Biochemist: The target is a DUF2383 domain-containing protein from Eubacteriales: MSEYRNEQSAEILGSVYRNAEMAYEASGDVLRRCPNRRLAGEINAQRERYREVAAQTRSEIVRRGGVPKDYPGYAKMMSKMGIAMRTMNDRSSKNIASLMIRGTTMGIIDMQHSVNRSHQAEGKIRSDAQQLLQREQDFCDHLKGYL

The starting antibody Fv, numbered sequentially along each chain, is: VH: QVQLVQSGAEVKKPGSSVKVSCKASGGTFRSFLFSWVRQAPGQGLEWMGWIYPKHDLTIYAQKFQGRVIITADESSNTAYMELNSLKSEDTAVYYCAKLDEVDPDDPSGYSTVAFGIWGQGTMVTVSS VL: DIVLTQTPLSLPVSLGDQASISCRSSQSLLKSNGNNVLHWYLQKPGQSPKLLIYKASSRASGVPDRFSGSGSGTDFTLKISRVEAEDLGVYFCSQGLNLPSLTFGAGTKLELK

This is the structural model for those sequences.
Amino acid sequence: MSEYRNEQSAEILGSVYRNAEMAYEASGDVLRRCPNRRLAGEINAQRERYREVAAQTRSEIVRRGGVPKDYPGYAKMMSKMGIAMRTMNDRSSKNIASLMIRGTTMGIIDMQHSVNRSHQAEGKIRSDAQQLLQREQDFCDHLKGYL
Amino acid sequence: QVQLVQSGAEVKKPGSSVKVSCKASGGTFRSFLFSWVRQAPGQGLEWMGWIYPKHDLTIYAQKFQGRVIITADESSNTAYMELNSLKSEDTAVYYCAKLDEVDPDDPSGYSTVAFGIWGQGTMVTVSS
Amino acid sequence: DIVLTQTPLSLPVSLGDQASISCRSSQSLLKSNGNNVLHWYLQKPGQSPKLLIYKASSRASGVPDRFSGSGSGTDFTLKISRVEAEDLGVYFCSQGLNLPSLTFGAGTKLELK
């Protein structure tokens, strides 16, 4: 079809993939530092959703002849260092939830920018990304209960 | 091209302190993620801590918490490691190293992060 | 913490021999994307360590193809197909899966018989 349709579809899929991978790794890092069992259970459930999204999106990128591209290693490194620093002396549920909300919001912003730039992308790809964005916002809203 | 040049060898008495410098040339110093790693004679490598000068972020290995101070001076492009209350088992070569994306064209992200650039090492001998 | 156990600690060789060095991790170093966060360094006599292999099997820039890394999860191997004099020194594996925690293996000294 259109050259723009394929390029913009790939833009959304790439954004969804890197954000799902980042969220999967970051939620794992946070889980190792989360003593509250109820909150840890909720983070772990969301982490499993990120794993599924990353796997499905990776497969779709490869099926379309693309290469799944993660965030640069520097960005991943700084995320891990930041999580360690912020939880070194404060493992309260308020702090853990705040950390998760901040990270989830960063991912929402990046994915929303990609969707907004890609109005000619395939309808299903756009719709699935918007559903993911809604689920991420719902997760943030739920975590507010711990602040 | 980034290079790390360390201060010269030191001989210290037990109970004293040592401060090793690591001057960087090339690149943007404040954006470097530095680590200090030591190697006792005939032994393996032991991580001591990290510093990210841009955010004044410092993280210490638990073994050295309370004895090590890692700092950075952006005006001189120099990172420092100070080790206090020296003991004979602190005799080692001390390295600064830059943690780096060693293959920026590889799309696998974090898996390409390693110590790509090392200083020449600083021998610190602690003897009574 | 993740413990890396290297074997052997000393590996005497003759020039031209094949050499094989093992690194075993107390926990899996395999990420969900299929990559292992396991690296190999060579420290030649009197020198600082230099990166040899990253991501378990990828050669760093300038590393000859006689060096190969393999393995996944907890068991990793570095092989040298034909040892040359410049390959002598101490080989370390390292991991950084759960930063800020970093660990190194104890090292394997590759030396002449």
């Amino acid at each position: 079809m259109s050259e723009y349709r394929n390029e913009q579809s790939a833009e959304i899929l790439g954004s969804v993939y890197r954000n799902a991978e980042m969220a999967y790794e970051a939620s794992g890092d946070v889980l190792r530092r989360c003593p509250n069992r109820r909150l840890a259970g909720e983070i772990n459930a969301q982490r499993e959703r990120y794993r599924e999204v990353a796997a499905q999106t990776r497969s779709e990128i490869v099926r379309r002849g693309g290469v799944p591209k993660d965030y640069p290693g520097y960005a991943k490194m700084m995320s891990k260092m930041g999580i360690a620093m912020r939880t070194m002396n404060d493992r309260s549920s308020k702090n853990i939830a705040s950390l998760m909300i901040r990270g989830t919001t960063m991912g929402i912003i990046d994915m929303q920018h990609s969707v907004n730039r890609s109005h000619q992308a395939e309808g299903k790809i756009r719709s699935d990304a918007q559903q993911l964005l809604q689920r991420e916002q719902d997760f943030c809203d739920h975590l507010k209960g711990y602040l | 091209q980034v290079q790390l040049v360390q201060s010269g060898a030191e001989v210290k008495k037990p109970g004293s302190s040592v401060k090793v410098s690591c001057k960087a040339s090339g690149g943007t110093f404040r954006s470097f993620l530095f680590s200090w790693v030591r190697q006792a004679p005939g032994q393996g490598l032991e991580w001591m801590g990290w510093i990210y000068p841009k955010h004044d972020l410092t993280i210490y290995a638990q073994k050295f918490q309370g004895r090590v101070i890692i700092t950075a001076d952006e005006s001189s492009n120099t990172a420092y490691m100070e080790l206090n209350s020296l003991k004979s088992e602190d005799t080692a070569v001390y390295y600064c190293a830059k943690l780096d994306e060693v293959d920026p064209d590889d799309p696998s992200g974090y898996s390409t992060v390693a110590f790509g650039i090392w200083g020449q090492g600083t021998m610190v001998t602690v003897s009574s | 913490d993740i413990v890396l156990t290297q074997t052997p600690l000393s590996l005497p060789v003759s020039l031209g021999d094949q050499a094989s060095i093992s690194c075993r991790s107390s926990q899996s170093l395999l990420k969900s994307n299929g990559n292992n966060v396991l690296h190999w360094y060579l420290q030649k006599p009197g020198q600082s360590p230099k990166l040899l292999i990253y991501k378990a099997s990828s050669r760093a820039s300038g590393v000859p193809d006689r060096f190969s890394g393999s393995g996944s999860g907890t068991d990793f191997t570095l092989k040298i197909s034909r040892v040359e004099a410049e390959d002598l020194g101490v080989y370390f594996c390292s991991q950084g899966l759960n930063l800020p925690s970093l660990t190194f293996g104890a090292g394997t000294k590759l030396e002449l018989k």

Structural biologist: All structures and binding changes here are computed, not measured.

Biochemist: With H: and L: marking the antibody's heavy and light chains, H:Gly109 in CDR-H3 grazes target Asp70 through Gly73. Would the antibody bind better or worse after H:G109S?

Structural biologist: Far worse, by prediction. The mutant has no reliable placement, but I suspect even serine crowds the target or disturbs a loop shape that glycine permits.

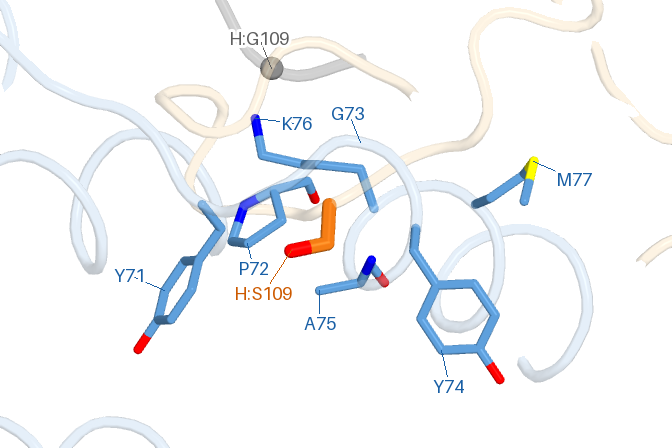
H:G109S is overlaid on the baseline pose near target Tyr71 through Met77, with the old residue gray, the new orange and the target blue. In every panel, a dashed line is a polar contact in that particular model; the text goes by what most predictions agree on, which may be fewer bonds.

Biochemist: H:Leu33 in CDR-H1 rests against target Met77. Does H:L33G make the antibody less sticky?

Structural biologist: Yes, much less sticky in the prediction, with no clear binding geometry. Removing the side chain probably takes away hydrophobic cover from that methionine.

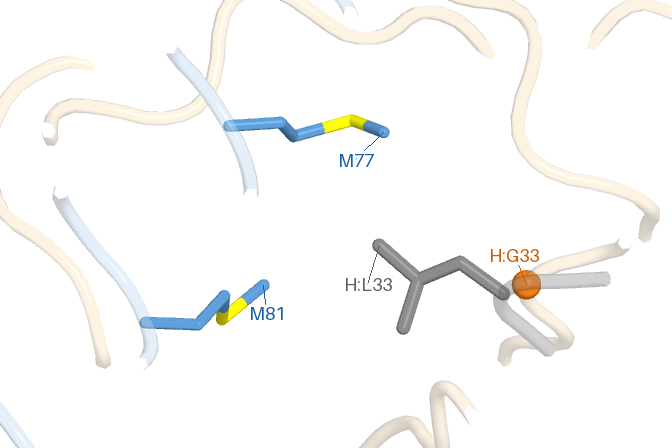
H:L33G is overlaid on the baseline pose beside target Met77 and Met81.

Biochemist: H:Trp50 in CDR-H2 lies against target Met81. True or false: H:W50V and the baseline bind about equally?

Structural biologist: False; predicted binding is far weaker. The new contacts are uncertain, but valine presumably cannot fill the space left by the broad indole ring.

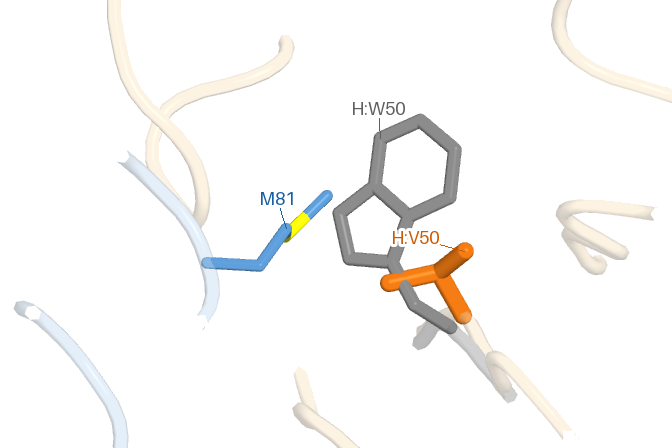
H:W50V is superimposed on the baseline pose beside target Met81.

Biochemist: H:Val113 in CDR-H3 touches target Gly73 and Met77. With H:V113Y, would the complex be more or less stable?

Structural biologist: Much less stable, as modelled. No dependable arrangement emerges, though tyrosine may be too large for a spot so near the target backbone.

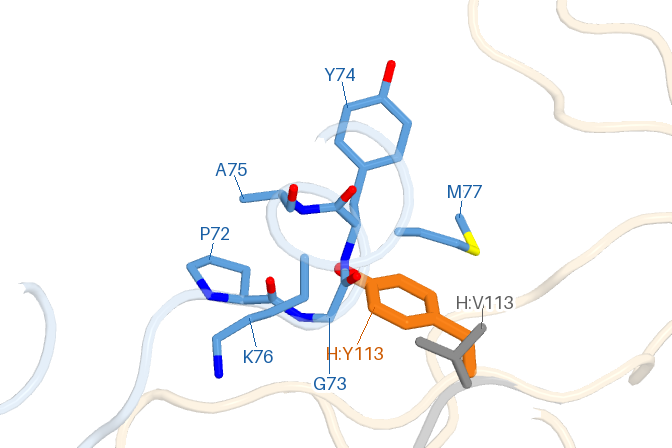
H:V113Y is overlaid on the baseline pose near target Pro72 through Met77.

Biochemist: Would H:V113Q, replacing that same valine, hold the target more firmly?

Structural biologist: No, the expected hold is far weaker, and the contacts are unresolved. Both replacements are longer and more polar than valine, suggesting that this site prefers a compact hydrophobic group.

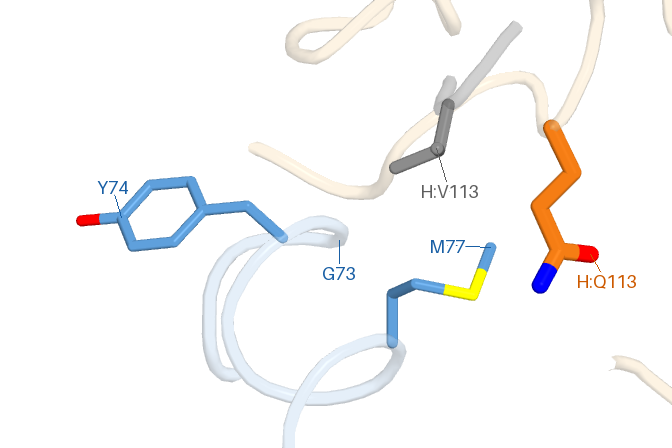
H:V113Q appears with target Gly73, Tyr74 and Met77.

Biochemist: Back at H:Gly109, which skims target Asp70 through Gly73, would H:G109V bind better or worse?

Structural biologist: Far worse, the prediction says, without settling on a pose. Valine branches close to its backbone and may restrict the loop's ability to turn.

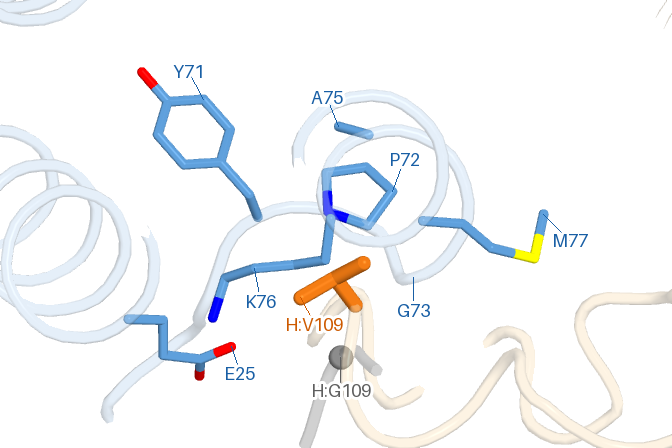
H:G109V is superimposed on the baseline pose near target Tyr71, Pro72 and Gly73.

Biochemist: H:Tyr110 in CDR-H3 leans on target Lys76, Met77 and Lys80. Is the H:Y110F mutant less sticky?

Structural biologist: Yes, it is predicted to be less sticky. Phenylalanine keeps the ring and drops the hydroxyl, but tyrosine shows no hydrogen bond to the target and the mutant's placement is uncertain, so the contacts don't explain this.

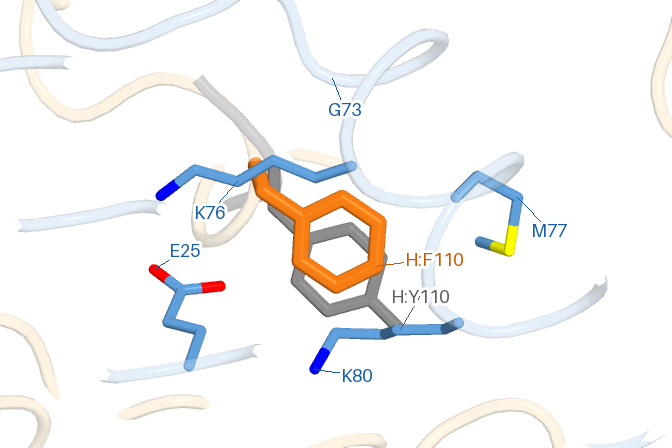
H:Y110F appears with target Lys76, Met77 and Lys80.

Biochemist: H:Ser31 in CDR-H1 has no consistent target contact. Suppose I claim that H:S31D binds about as well as the baseline. True or false?

Structural biologist: True, computed binding is about equal. There is a new backbone hydrogen bond with target Tyr74, perhaps offset by the cost of displacing water. The mutation is not carried forward.

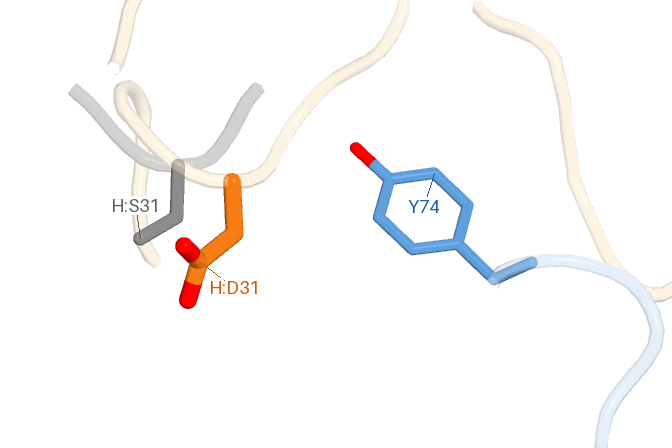
H:S31D is shown beside target Tyr74.

Biochemist: If H:G109Y replaced the glycine brushing target Asp70 through Gly73, would the complex gain or lose stability?

Structural biologist: It is expected to lose a great deal. I can't assign new contacts, but accommodating an aromatic ring could push the loop out of position.

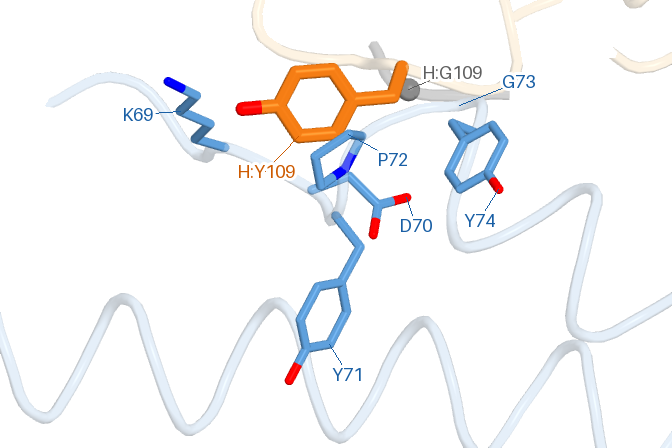
H:G109Y is overlaid on the baseline pose near target Lys69 through Tyr74.

Biochemist: Would H:G109H, putting a smaller ring beside that same stretch, grip more firmly than the baseline?

Structural biologist: No, far less firmly in the model, again with no trustworthy pose. Histidine offers hydrogen bonding, but that probably cannot make up for lost room or backbone freedom.

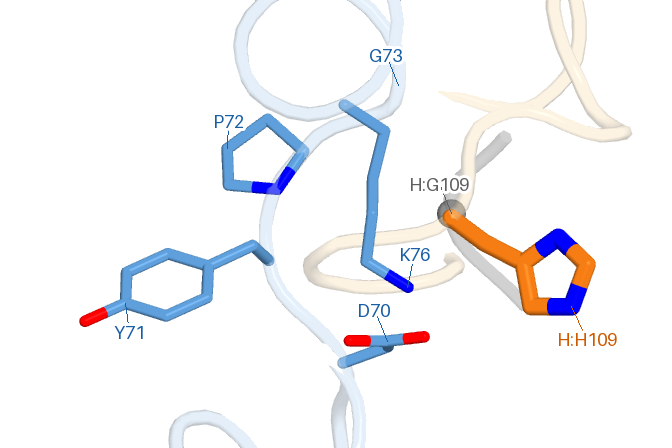
H:G109H is superimposed on the baseline pose near target Asp70 through Gly73.

Biochemist: L:Leu99 in CDR-L3 nestles against target Met77, Lys80 and Met81. Does the antibody bind better or worse after L:L99Y?

Structural biologist: Worse, according to the prediction. Where the tyrosine sits is unclear; its rigid ring may fit among those side chains less comfortably than leucine does.

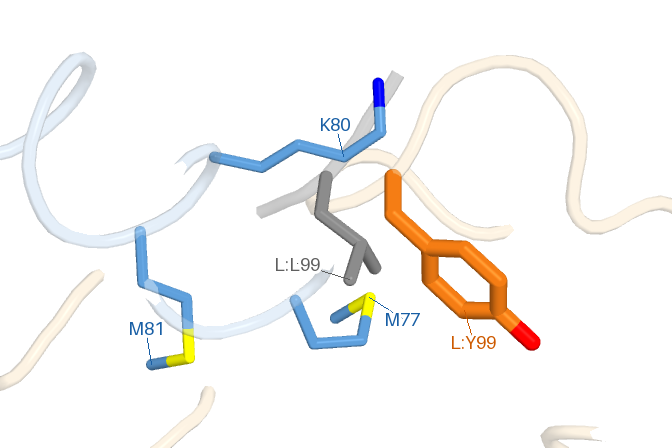
L:L99Y appears with target Met77, Lys80 and Met81.

Biochemist: The heavy chain's own H:Leu99, in CDR-H3, also contacts target Met77. Does H:L99S reduce stickiness?

Structural biologist: Yes, predicted stickiness drops sharply. There is no convincing bound structure, but short, polar serine would likely leave a gap in the hydrophobic lining around Met77.

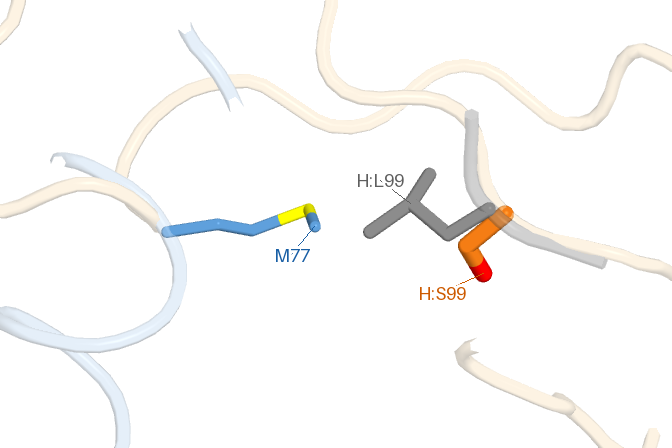
H:L99S is overlaid on the baseline pose beside target Met77.

Biochemist: H:G109D puts a charge where glycine lightly meets target Asp70 through Gly73. True or false: it binds about like the baseline?

Structural biologist: False; it is computed to bind worse, though the loss is smaller than with the other replacements here. Its contacts are too uncertain to explain that difference. Small, bulky and charged side chains all lose, which points to a need for glycine's size or flexibility.

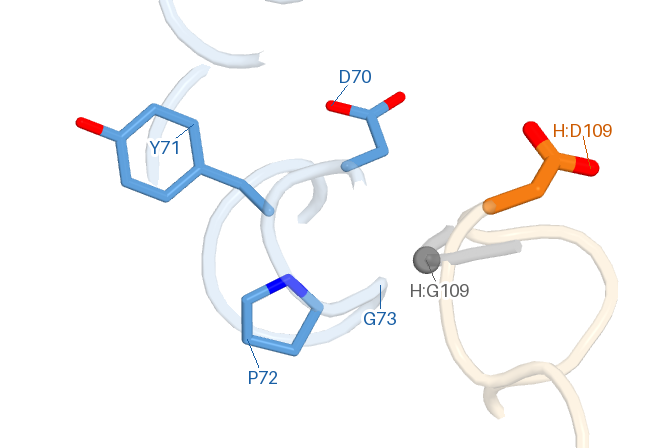
H:G109D is shown with target Asp70 through Gly73.

Biochemist: L:Lys31 in CDR-L1 forms a salt bridge with target Glu25 but sits near the like charge of target Lys76. Would L:K31V make the complex more or less stable?

Structural biologist: Less stable, by prediction, with the geometry left in doubt. Valine removes both the attraction and the repulsion, so I infer that the salt bridge matters more.

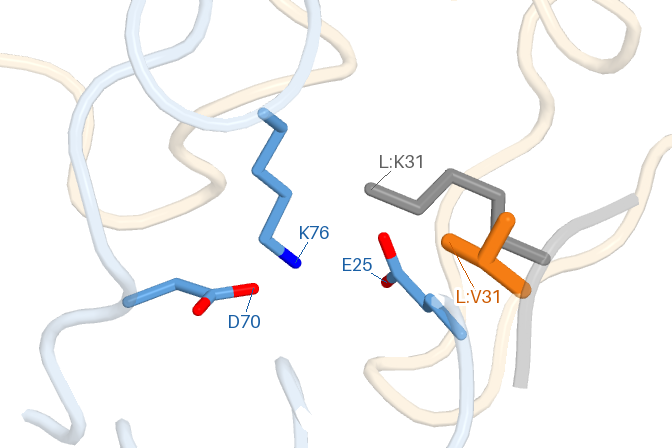
L:K31V appears with target Glu25, Asp70 and Lys76.

Biochemist: H:Glu101 in CDR-H3 hydrogen-bonds to the backbone of target Gly73 and Tyr74. With H:E101D, would the antibody hold on more firmly?

Structural biologist: Yes, far more firmly by prediction, and this mutant becomes the baseline. H:Asp101 keeps the bond to the Gly73 backbone and fits snugly against both residues. Aspartate carries the same charge on a side chain one methylene shorter. That probably allows a closer approach, with less flexibility to surrender, at the start of a target helix, where exposed backbone amides suit a carboxylate.

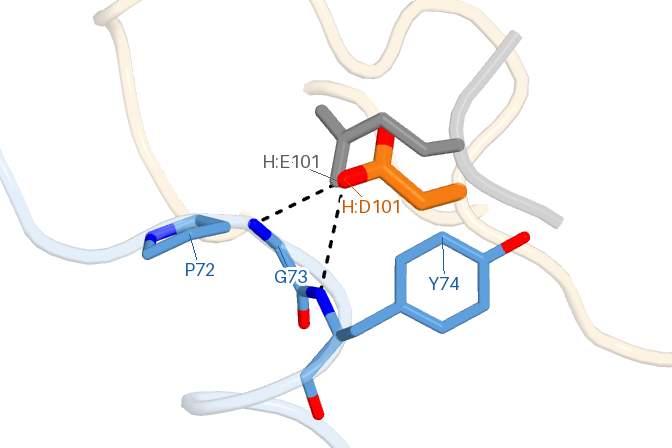
H:E101D is shown with target Pro72, Gly73 and Tyr74.

Biochemist: In this baseline, H:Tyr110 touches target Lys76 and Lys80. Would the antibody bind better or worse after H:Y110I?

Structural biologist: Better, in the prediction, so the mutation is kept. H:Ile110 contacts both lysines and target Met77. Elsewhere, H:Gly109 gains a backbone-to-backbone hydrogen bond with target Tyr71, and L:Asn33 gains a hydrogen bond to target Asp70. Meanwhile, H:Trp50 loses its packing against target Met81, and L:Leu99 against target Lys80 and Met81.

A compact, branched side chain may let the interface settle differently. Since phenylalanine fares worse than tyrosine, shape seems more important than simply removing the hydroxyl, although that comparison uses the earlier baseline.

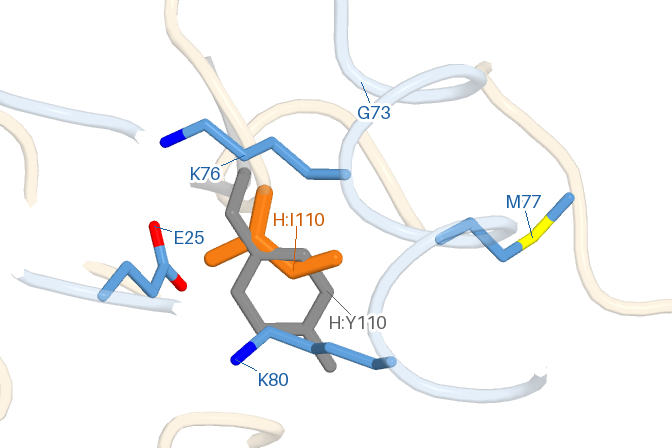
H:Y110I appears with target Lys76, Met77 and Lys80.

Biochemist: Which design ranks highest overall?

Structural biologist: The one carrying H:E101D and H:Y110I, which is predicted to bind far better than the start and has a confidently modelled interface: VH: QVQLVQSGAEVKKPGSSVKVSCKASGGTFRSFLFSWVRQAPGQGLEWMGWIYPKHDLTIYAQKFQGRVIITADESSNTAYMELNSLKSEDTAVYYCAKLDDVDPDDPSGISTVAFGIWGQGTMVTVSS VL: DIVLTQTPLSLPVSLGDQASISCRSSQSLLKSNGNNVLHWYLQKPGQSPKLLIYKASSRASGVPDRFSGSGSGTDFTLKISRVEAEDLGVYFCSQGLNLPSLTFGAGTKLELK

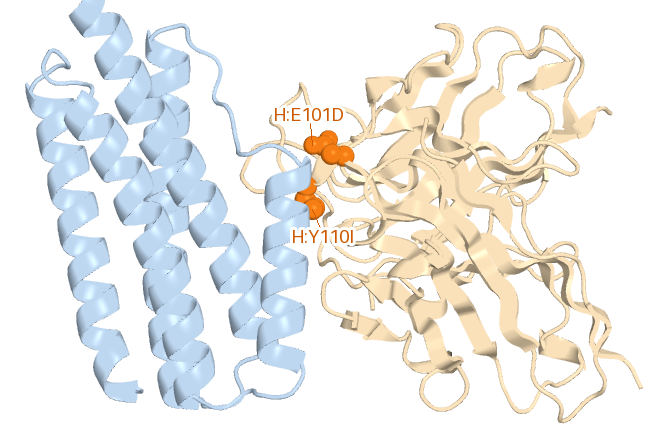
The whole final complex shows the target in pale blue and the antibody in pale orange, with H:Asp101 and H:Ile110 as orange spheres.

Biochemist: What does this target want from a binder?

Structural biologist: The predictions favor well-fitted hydrophobic side chains along its methionine-rich helical face. Target Met77 is central, surrounded by H:Leu33, H:Leu99, H:Ile110 and H:Val113. Further along, H:Tyr52 meets target Met78, L:Pro100 meets Met81, and H:Leu57 covers Met85 and Met88, though no mutant tests those antibody positions.

They also favor a close polar fit around target Asp70 through Tyr74. In the final model, the short carboxylate of H:Asp101 bonds to the backbone of both Gly73 and Tyr74, while H:Pro107 and H:Gly109 pair their backbones with Asp70 and Tyr71. On the light chain, positively charged L:Lys31 suits target Glu25, alongside untested hydrogen bonds from L:Ser32 to target Glu21 and from L:Asn98 to target Arg32.

The predictions argue against replacing H:Gly109, putting larger, more polar residues at H:Val113 or L:Leu99, swapping H:Tyr110 for phenylalanine, or giving up the salt bridge. They also disfavor shrinking H:Leu33, H:Leu99 or H:Trp50, even though that tryptophan's packing against the target is absent from the final model.